# Antibody Fv design against a glycerophosphodiester phosphodiesterase family protein

The target was a glycerophosphodiester phosphodiesterase family protein from Enterobacterales.

Target sequence: MQILAHRGAWSSRDEQNTAPILYKALTSDWGIETDIRDLNGELVVSHDMPRDGVLTVAQFLDDYIASKADAMLALNIKSDGLTIRLKQLLDERNITQYFCFDMSVPDTMPYLAAGMNVAARLSEYEPEGPLSERSQVLWVDGFYGLEISIAQLEKWLCAGKQVCLVSPELHGRDNAALWDQLAAMPLSLRKDPHVMLCTDSPLKAQELLG

Starting Fv, numbered sequentially along each chain: VH: QVQLQQSGAELVRPGTSVKISCKASGYTFSEFIIGWVKQRPGHGLEWIGDILPEYGLTNYNEKFKGKATLTADTSSSTAYMQLSSLTSEDSAVYFCATFVDNENYWGQGTTLTVSS VL: DIQMTQSSSSFSVSLGDRTTITCKASEDVGFGLAWFQQKPGNAPRLLISGTSRLYTGVPSRFSGSGSGKDYTLSITSLQTEDVATYYCQQSKTPPLTFGGGTKLEIK

Predicted starting complex, target first:
Amino acid sequence: MQILAHRGAWSSRDEQNTAPILYKALTSDWGIETDIRDLNGELVVSHDMPRDGVLTVAQFLDDYIASKADAMLALNIKSDGLTIRLKQLLDERNITQYFCFDMSVPDTMPYLAAGMNVAARLSEYEPEGPLSERSQVLWVDGFYGLEISIAQLEKWLCAGKQVCLVSPELHGRDNAALWDQLAAMPLSLRKDPHVMLCTDSPLKAQELLG
Amino acid sequence: QVQLQQSGAELVRPGTSVKISCKASGYTFSEFIIGWVKQRPGHGLEWIGDILPEYGLTNYNEKFKGKATLTADTSSSTAYMQLSSLTSEDSAVYFCATFVDNENYWGQGTTLTVSS
Amino acid sequence: DIQMTQSSSSFSVSLGDRTTITCKASEDVGFGLAWFQQKPGNAPRLLISGTSRLYTGVPSRFSGSGSGKDYTLSITSLQTEDVATYYCQQSKTPPLTFGGGTKLEIK
Repeated sequence: MQILAHRGAWSSRDEQNTAPILYKALTSDWGIETDIRDLNGELVVSHDMPRDGVLTVAQFLDDYIASKADAMLALNIKSDGLTIRLKQLLDERNITQYFCFDMSVPDTMPYLAAGMNVAARLSEYEPEGPLSERSQVLWVDGFYGLEISIAQLEKWLCAGKQVCLVSPELHGRDNAALWDQLAAMPLSLRKDPHVMLCTDSPLKAQELLG
Repeated sequence: QVQLQQSGAELVRPGTSVKISCKASGYTFSEFIIGWVKQRPGHGLEWIGDILPEYGLTNYNEKFKGKATLTADTSSSTAYMQLSSLTSEDSAVYFCATFVDNENYWGQGTTLTVSS
Repeated sequence: DIQMTQSSSSFSVSLGDRTTITCKASEDVGFGLAWFQQKPGNAPRLLISGTSRLYTGVPSRFSGSGSGKDYTLSITSLQTEDVATYYCQQSKTPPLTFGGGTKLEIK
């Protein structure tokens, strides 16, 4: 499976979503999950409301190209109406290893119409349906616990989906049970590049699962 | 440094309500689930439920539905548990807990005594 | 609900000895098994989760094992600071449930 570094390869929370930490993840052969917003007409990388000196998406994508990585970019969309500008930045750089997620249902439609890669969220409140059927990626994100069997994972992969599992520590839950379950599953699933894990501990995930 | 600081001990009468607080510091409060645990002598530990403050999403042990109400105030980084219709069975130590950076943190506990 | 049973509520152990605490689940809990240590007047301390994974700062004399319904916590070379009550917990299926606890005492 691929390991996605949640907000980069940080050691302290102040480093999250900063240029050096995102670049470190890319040079460590990890994908990235990062947060996309707008500030004064520019696309920026920030989970919260951005401040001066925030990394621009244009600079982040230039860093991606410079790293020569072919790793997955999971782009968490935090603002409505970013489709046209984000598509332009990605297309200008020929970046195809990405998916956008966390848009509202109405805001997702422009991404699909533009032919962009989209993930549908699956959670305790968001079951499979028309949106997940139209999405190539499933963002499997249990808020208080979402049990996924090996059979369910195989069913999604057989249907041609890519699957990103959200590691429980992202929501303040212990990840040991999930990680040991993943380590014990058949090698064909463990090594399947269409299965991804988004985690705060990419090095530990690589050592156990990579 | 991650810390969970709970409100002080409570001595209350049966049939009343009480609200126990859990103030978080040293991390982004809204992003992480706060769980609540009851410890009664002779009964061990019981999971009450948890809350994800960002969305106000709660998950309750069925035994505590209608007894416990979990809320969170992100502006003060404080989670709350209200216990209603108190009986002597509610006399216990109550803990809040979370995981941050793959470490488990607990509040110091709040002792509730329900006495006529 | 999955019931967690610790058959011994307490027992006495000599310093330096090996001891084993057992936990039985009413259903298969897979890797969803954790062990907590609690000393009087303190909150529980997570020692082990995922059945066998030690948490940061937990001495290597602690180990966990088991699968299915049967799980153990082992302490080699018992130290005075290990005198406590130990709880197992399952997290495979909500509601999260704990064992009744096992109190270790020094002979």

All structures and binding effects were computed with a model, and none was measured.

## 1. VH Leu52→Gly

The starting Fv was the first template. Its VH Leu52, in CDR-H2, rested against target Phe143. Per the model, binding fell sharply after Leu52→Gly, and the template stayed as it was.

Gly52 made no stable contact with the target. Removing the side chain probably uncovered the Phe143 ring, and glycine may also have loosened the loop.

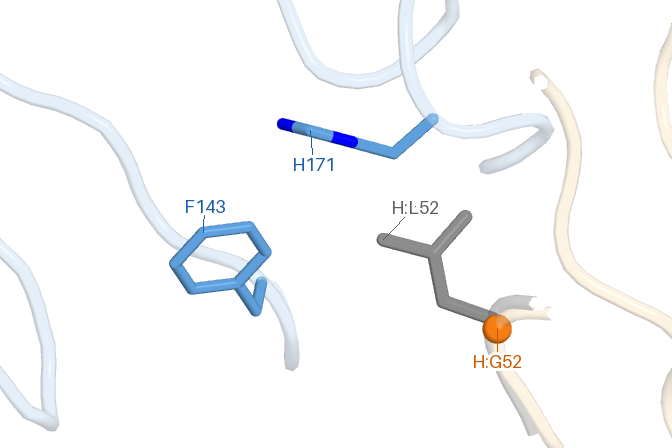
VH Leu52→Gly near target Phe143 and His171, with the old side chain gray, the new residue orange and target residues blue. Each close-up shows one of several predicted models, with close polar atoms joined by dashes; a bond that most other predictions lack is treated as absent in the text.

## 2. VH Leu57→Asp, VH Asn102→Ile, VL Ser49→Phe

VH Leu57 lay against target Tyr125 and Phe143, VH Asn102 in CDR-H3 grazed target Asn175 and Lys204, and the framework residue VL Ser49 hydrogen-bonded to target Asp174. The variant was predicted to bind far worse and was dropped.

Asp57 still met Tyr125 but sat near the like charge of target Glu124, while Ile102 and Phe49 found no lasting partners. The Fv shifted, losing the backbone hydrogen bond from VH Phe99 to target Gly172. Repulsion and the lost bonds may both have contributed.

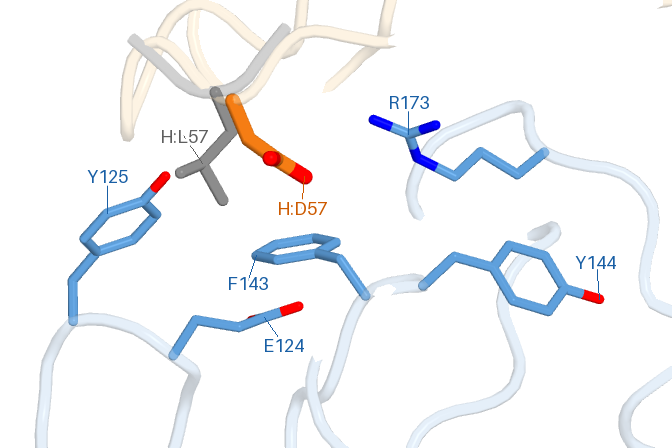
VH Leu57→Asp near target Glu124, Tyr125 and Phe143, with the template overlaid on the variant's pose.

## 3. VL Ser49→Pro

This step changed only VL Ser49, a hydrogen-bond partner of target Asp174. When proline was introduced, predicted binding weakened, so serine was retained.

Pro49 touched target Asp174 and Ala176, and VH Glu31 gained a salt bridge to target Arg13. Proline cannot donate a hydrogen bond, and these gains apparently did not make up for the missing hydroxyl.

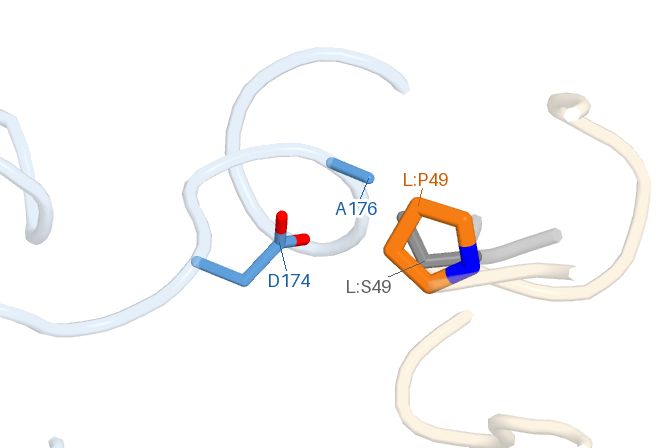
VL Ser49→Pro beside target Asp174 and Ala176.

## 4. VH Tyr55→Glu, VL Ser49→Pro, VL Tyr55→Asp

VH Tyr55 in CDR-H2 leaned on target Phe143, while VL Ser49 and VL Tyr55 (CDR-L2) both hydrogen-bonded to target Asp174. With these substitutions, the Fv was expected to bind far worse, and none was kept.

The model could not place the variant reliably, so its contacts were unknown. Plausibly, the proline's cost was compounded by losing an aromatic partner of Phe143 and by putting an acid beside Asp174.

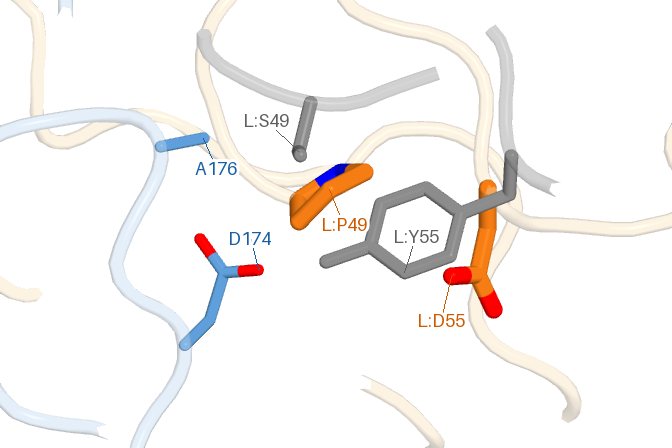
VL Ser49→Pro and Tyr55→Asp with target Asp174 and Ala176.

## 5. VH Phe32→Tyr, VH Phe99→Trp, VL Ser91→Arg

VH Phe32 in CDR-H1 nestled against target Arg13, Leu170, His171 and Gly172. VH Phe99 in CDR-H3 lay along target Gly172, Arg173 and Asp174, with a backbone bond to Gly172. VL Ser91 in CDR-L3 had no regular target contact. Modelled binding moved steeply downward, and the template was unchanged.

No dependable pose emerged. All three side chains grew, so crowding was a possible cause, but no single substitution could be blamed.

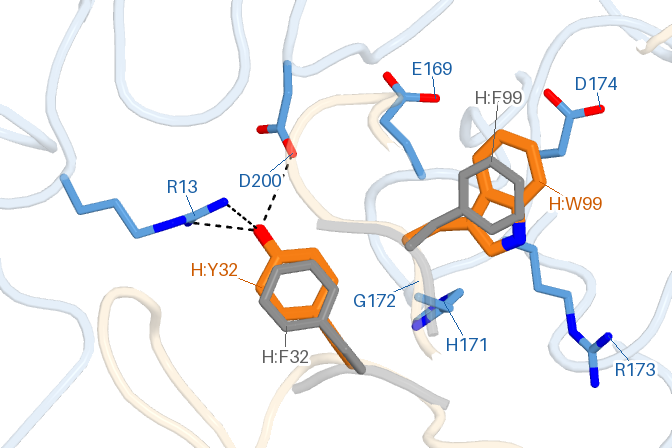
VH Phe32→Tyr and Phe99→Trp around target Arg13, His171, Gly172 and Arg173.

## 6. VH Phe32→Glu, VH Ile33→Thr, VH Phe99→Lys

Both phenylalanines covered the target's Leu170–Asp174 stretch. VH Ile33 touched target His171 and Arg173 and paired its backbone with that of His171. This variant was discarded, with much poorer predicted binding.

Its placement was uncertain. Exchanging three hydrophobic side chains for charged or polar ones probably stripped away much of the packing around this stretch.

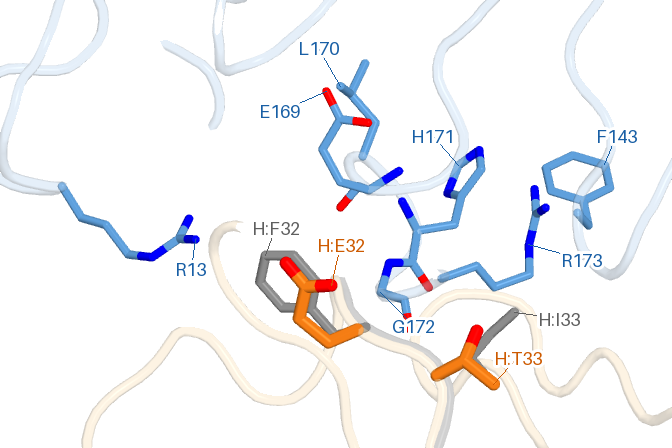
VH Phe32→Glu and Ile33→Thr, overlaid on the template's pose, near target Arg13, His171 and Arg173.

## 7. VL Gly32→Tyr

VL Gly32 in CDR-L1 only brushed target Ala177. When tyrosine was introduced, predicted binding strengthened, and the variant became the template.

Tyr32 packed against target Glu147 and Ala177 and hydrogen-bonded to target Gln181, while VL Lys92 gained packing against Glu147. The ring seemed to fill vacant space between a target loop and helix, with its hydroxyl suited to the polar surroundings.

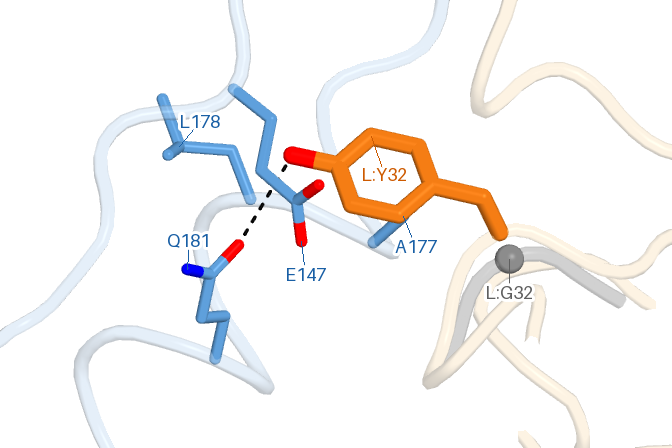
VL Gly32→Tyr among target Glu147, Ala177, Leu178 and Gln181.

## 8. VH Leu57→Lys

VH Leu57 in CDR-H2 sat on the rings of target Tyr125 and Phe143. With lysine there, the Fv was expected to bind worse, so leucine stayed.

Lys57 only skimmed Phe143. VH Asn59 gained hydrogen bonds to target Tyr125 and Tyr144, but those from VH Thr58 to Tyr144 and from VH Asn102 to target Ser201 disappeared. In line with step 2, this aromatic patch appeared to prefer a nonpolar partner.

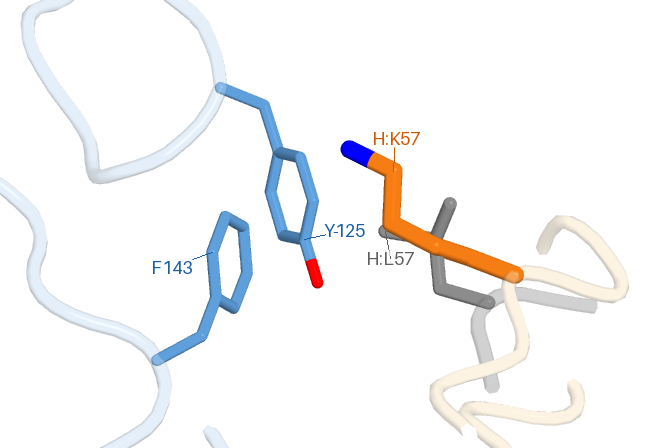
VH Leu57→Lys beside target Tyr125 and Phe143.

## 9. VH Leu52→Val, VH Glu54→Pro, VH Thr98→Lys

VH Leu52 packed against target Phe143, whereas VH Glu54 (CDR-H2) and VH Thr98 (CDR-H3) made only glancing contact with target His47 and Gly172, respectively. Per the model, binding dropped far below that of the template, which was retained.

There was no reliable pose to explain the loss. Valine may have been too short, proline may have distorted CDR-H2, or lysine may have lacked room.

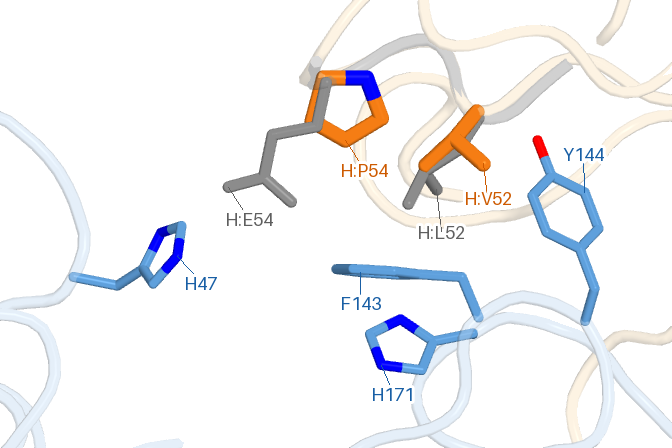
VH Leu52→Val and Glu54→Pro near target His47, Phe143, Tyr144 and His171.

## 10. VH Leu57→Ile, VH Phe99→Asn, VL Tyr55→Lys

VH Leu57 contacted target Tyr125 and Phe143, and VH Phe99 ran along target Gly172 to Asp174. In this template, VL Tyr55 scarcely reached Asp174. The variant was predicted to bind far better and became the template.

Ile57 extended its packing to target Tyr144. Asn99 kept the backbone pairing with Gly172 and added a side-chain hydrogen bond to that residue's backbone. Lys55 formed a salt bridge with Asp174. Elsewhere, VH Asn102 exchanged its bond to target Ser201 for one to the backbone of target Asn175, and VH Asp101 came near the like charge of target Asp200. Better polar pairing and broader packing probably outweighed that repulsion, although the three contributions could not be separated.

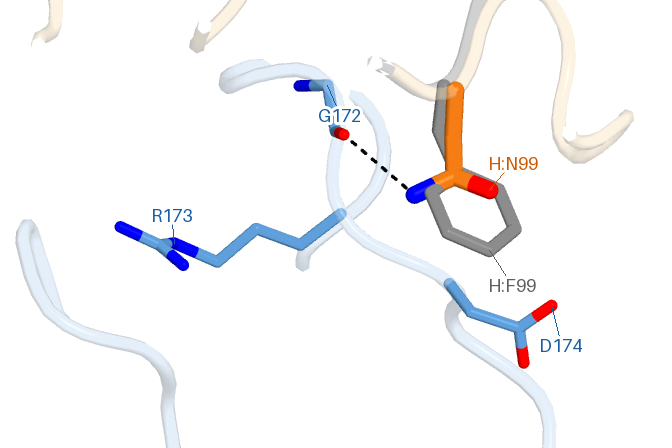
VH Phe99→Asn alongside target Gly172, Arg173 and Asp174.

## 11. VH Thr28→Val, VL Tyr32→Arg, VL Lys55→Thr

VH Thr28 in CDR-H1 lightly touched target Arg13. VL Tyr32 engaged target Leu146, Glu147, Ala177 and Gln181, and VL Lys55 paired with target Asp174. When all three were replaced, predicted binding weakened greatly, and the variant was set aside.

The Fv moved, and Arg32 bonded instead to target Asn175 and the Ala176 backbone. Thr55 lost touch with the target, Val28 grazed target His47 and Asp48, and VH Phe32 lost much of its packing. Removing both the tyrosine and the salt bridge likely left VL poorly anchored.

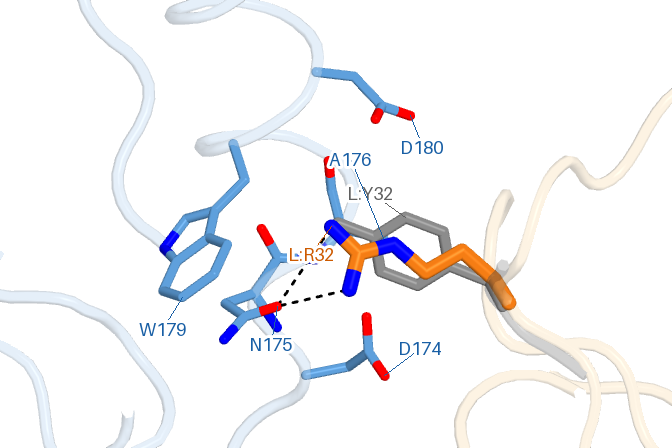
VL Tyr32→Arg near target Asn175 and Ala176, with the template overlaid on the variant's pose.

## 12. VH Ile33→Leu, VH Asn99→Tyr, VH Asp101→Thr

VH Ile33 contacted target His171 and Arg173, and VH Asn99 bonded to target Gly172. VH Asp101 in CDR-H3 formed a salt bridge with target Arg13. With these substitutions, the Fv was expected to bind far worse, so the template stood.

Leu33 preserved the isoleucine's contacts. Tyr99 lay along Gly172 to Asp174 without the hydrogen bonds, and Thr101 only brushed target Trp10 and Arg13. The lost polar interactions probably cost more than was gained by removing a charge near target Asp200.

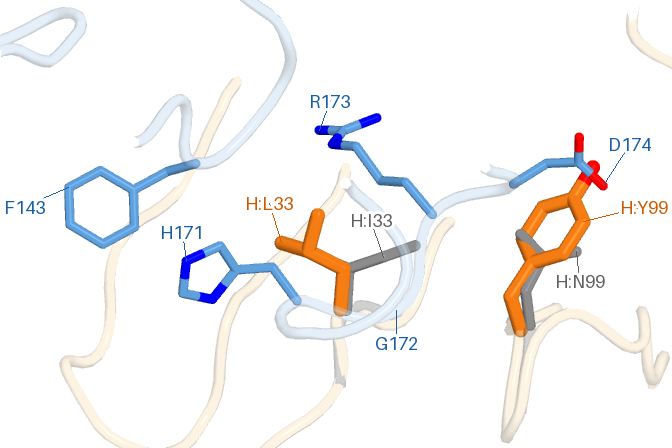
VH Asn99→Tyr and Ile33→Leu with target His171, Gly172, Arg173 and Asp174.

## 13. VH Phe32→Tyr, VH Asn59→Met, VH Asn99→Ser

VH Phe32 covered target Arg13 and Leu170 to Gly172, VH Asn59 in CDR-H2 rested on target Tyr144, and VH Asn99 bonded to Gly172. Computed binding moved downward relative to the template, and the substitutions were not kept.

Tyr32 and Met59 retained the earlier packing, and Tyr32 added a hydrogen bond to Arg13. Ser99 kept the backbone pairing but lacked the side-chain bond to Gly172. That loss was a plausible cause, though it was not tested alone.

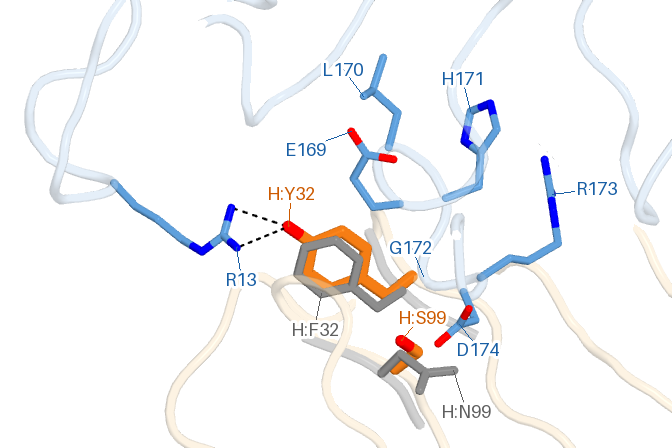
VH Phe32→Tyr and Asn99→Ser near target Arg13, His171, Gly172 and Arg173.

## 14. VL Ser49→Ile, VL Gly50→Phe, VL Lys92→Arg

VL Ser49 bonded to target Asp174, and VL Gly50 in CDR-L2 lay just within reach of target Ala176, Ala177 and Asp180. VL Lys92 in CDR-L3 rested against target Glu147. The variant was dropped, as its predicted binding was far weaker.

The model settled on no trustworthy pose. Isoleucine removed the serine hydroxyl, and phenylalanine may have been too bulky beside the target helix.

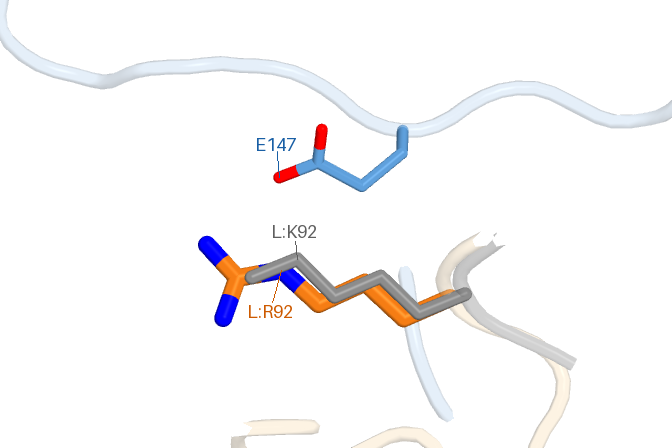
VL Lys92→Arg, overlaid on the template's pose, beside target Glu147.

## Final design and what the target favored

The best design came from step 10 and was predicted to bind far better than the starting Fv, with a confidently modelled interface. It carried VH Leu57→Ile, VH Phe99→Asn, VL Gly32→Tyr and VL Tyr55→Lys.

Final sequences: VH: QVQLQQSGAELVRPGTSVKISCKASGYTFSEFIIGWVKQRPGHGLEWIGDILPEYGITNYNEKFKGKATLTADTSSSTAYMQLSSLTSEDSAVYFCATNVDNENYWGQGTTLTVSS VL: DIQMTQSSSSFSVSLGDRTTITCKASEDVGFYLAWFQQKPGNAPRLLISGTSRLKTGVPSRFSGSGSGKDYTLSITSLQTEDVATYYCQQSKTPPLTFGGGTKLEIK

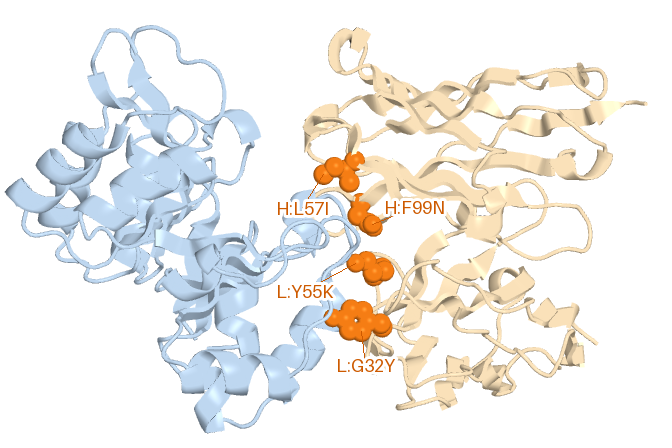
The final complex, with the target pale blue, the Fv pale orange and the substituted side chains as orange spheres.

The predictions favored a close fit around target Leu170–Asp174. This meant an aromatic ring at VH 32, backbone hydrogen bonds from VH 33 and 99, and a compact amide at VH 99. Target Asp174 was best served by a small hydrogen-bond donor at VL 49 and a positive charge at VL 55. Support for VH Asn99, VH Ile57 and VL Lys55 came only from combined substitutions.

The target's Tyr125, Phe143 and Tyr144 patch favored aliphatic side chains at VH 52 and 57, alongside VH Tyr55. Tyrosine at VL 32, spanning target Glu147 and Gln181, was the only substitution shown to improve predicted binding by itself. VL Phe31 and Arg53 held the target helix around Asp180, while VH Glu31, Asp50 and Asp101 paired with target Arg7, Arg173 and Arg13, respectively.

The predictions disfavored glycine at VH 52, charge at VH 57 and every tested replacement of VL Ser49. Combinations that put tryptophan, tyrosine or lysine at VH 99, or removed the salt bridges to target Arg13 or Asp174, also fared poorly.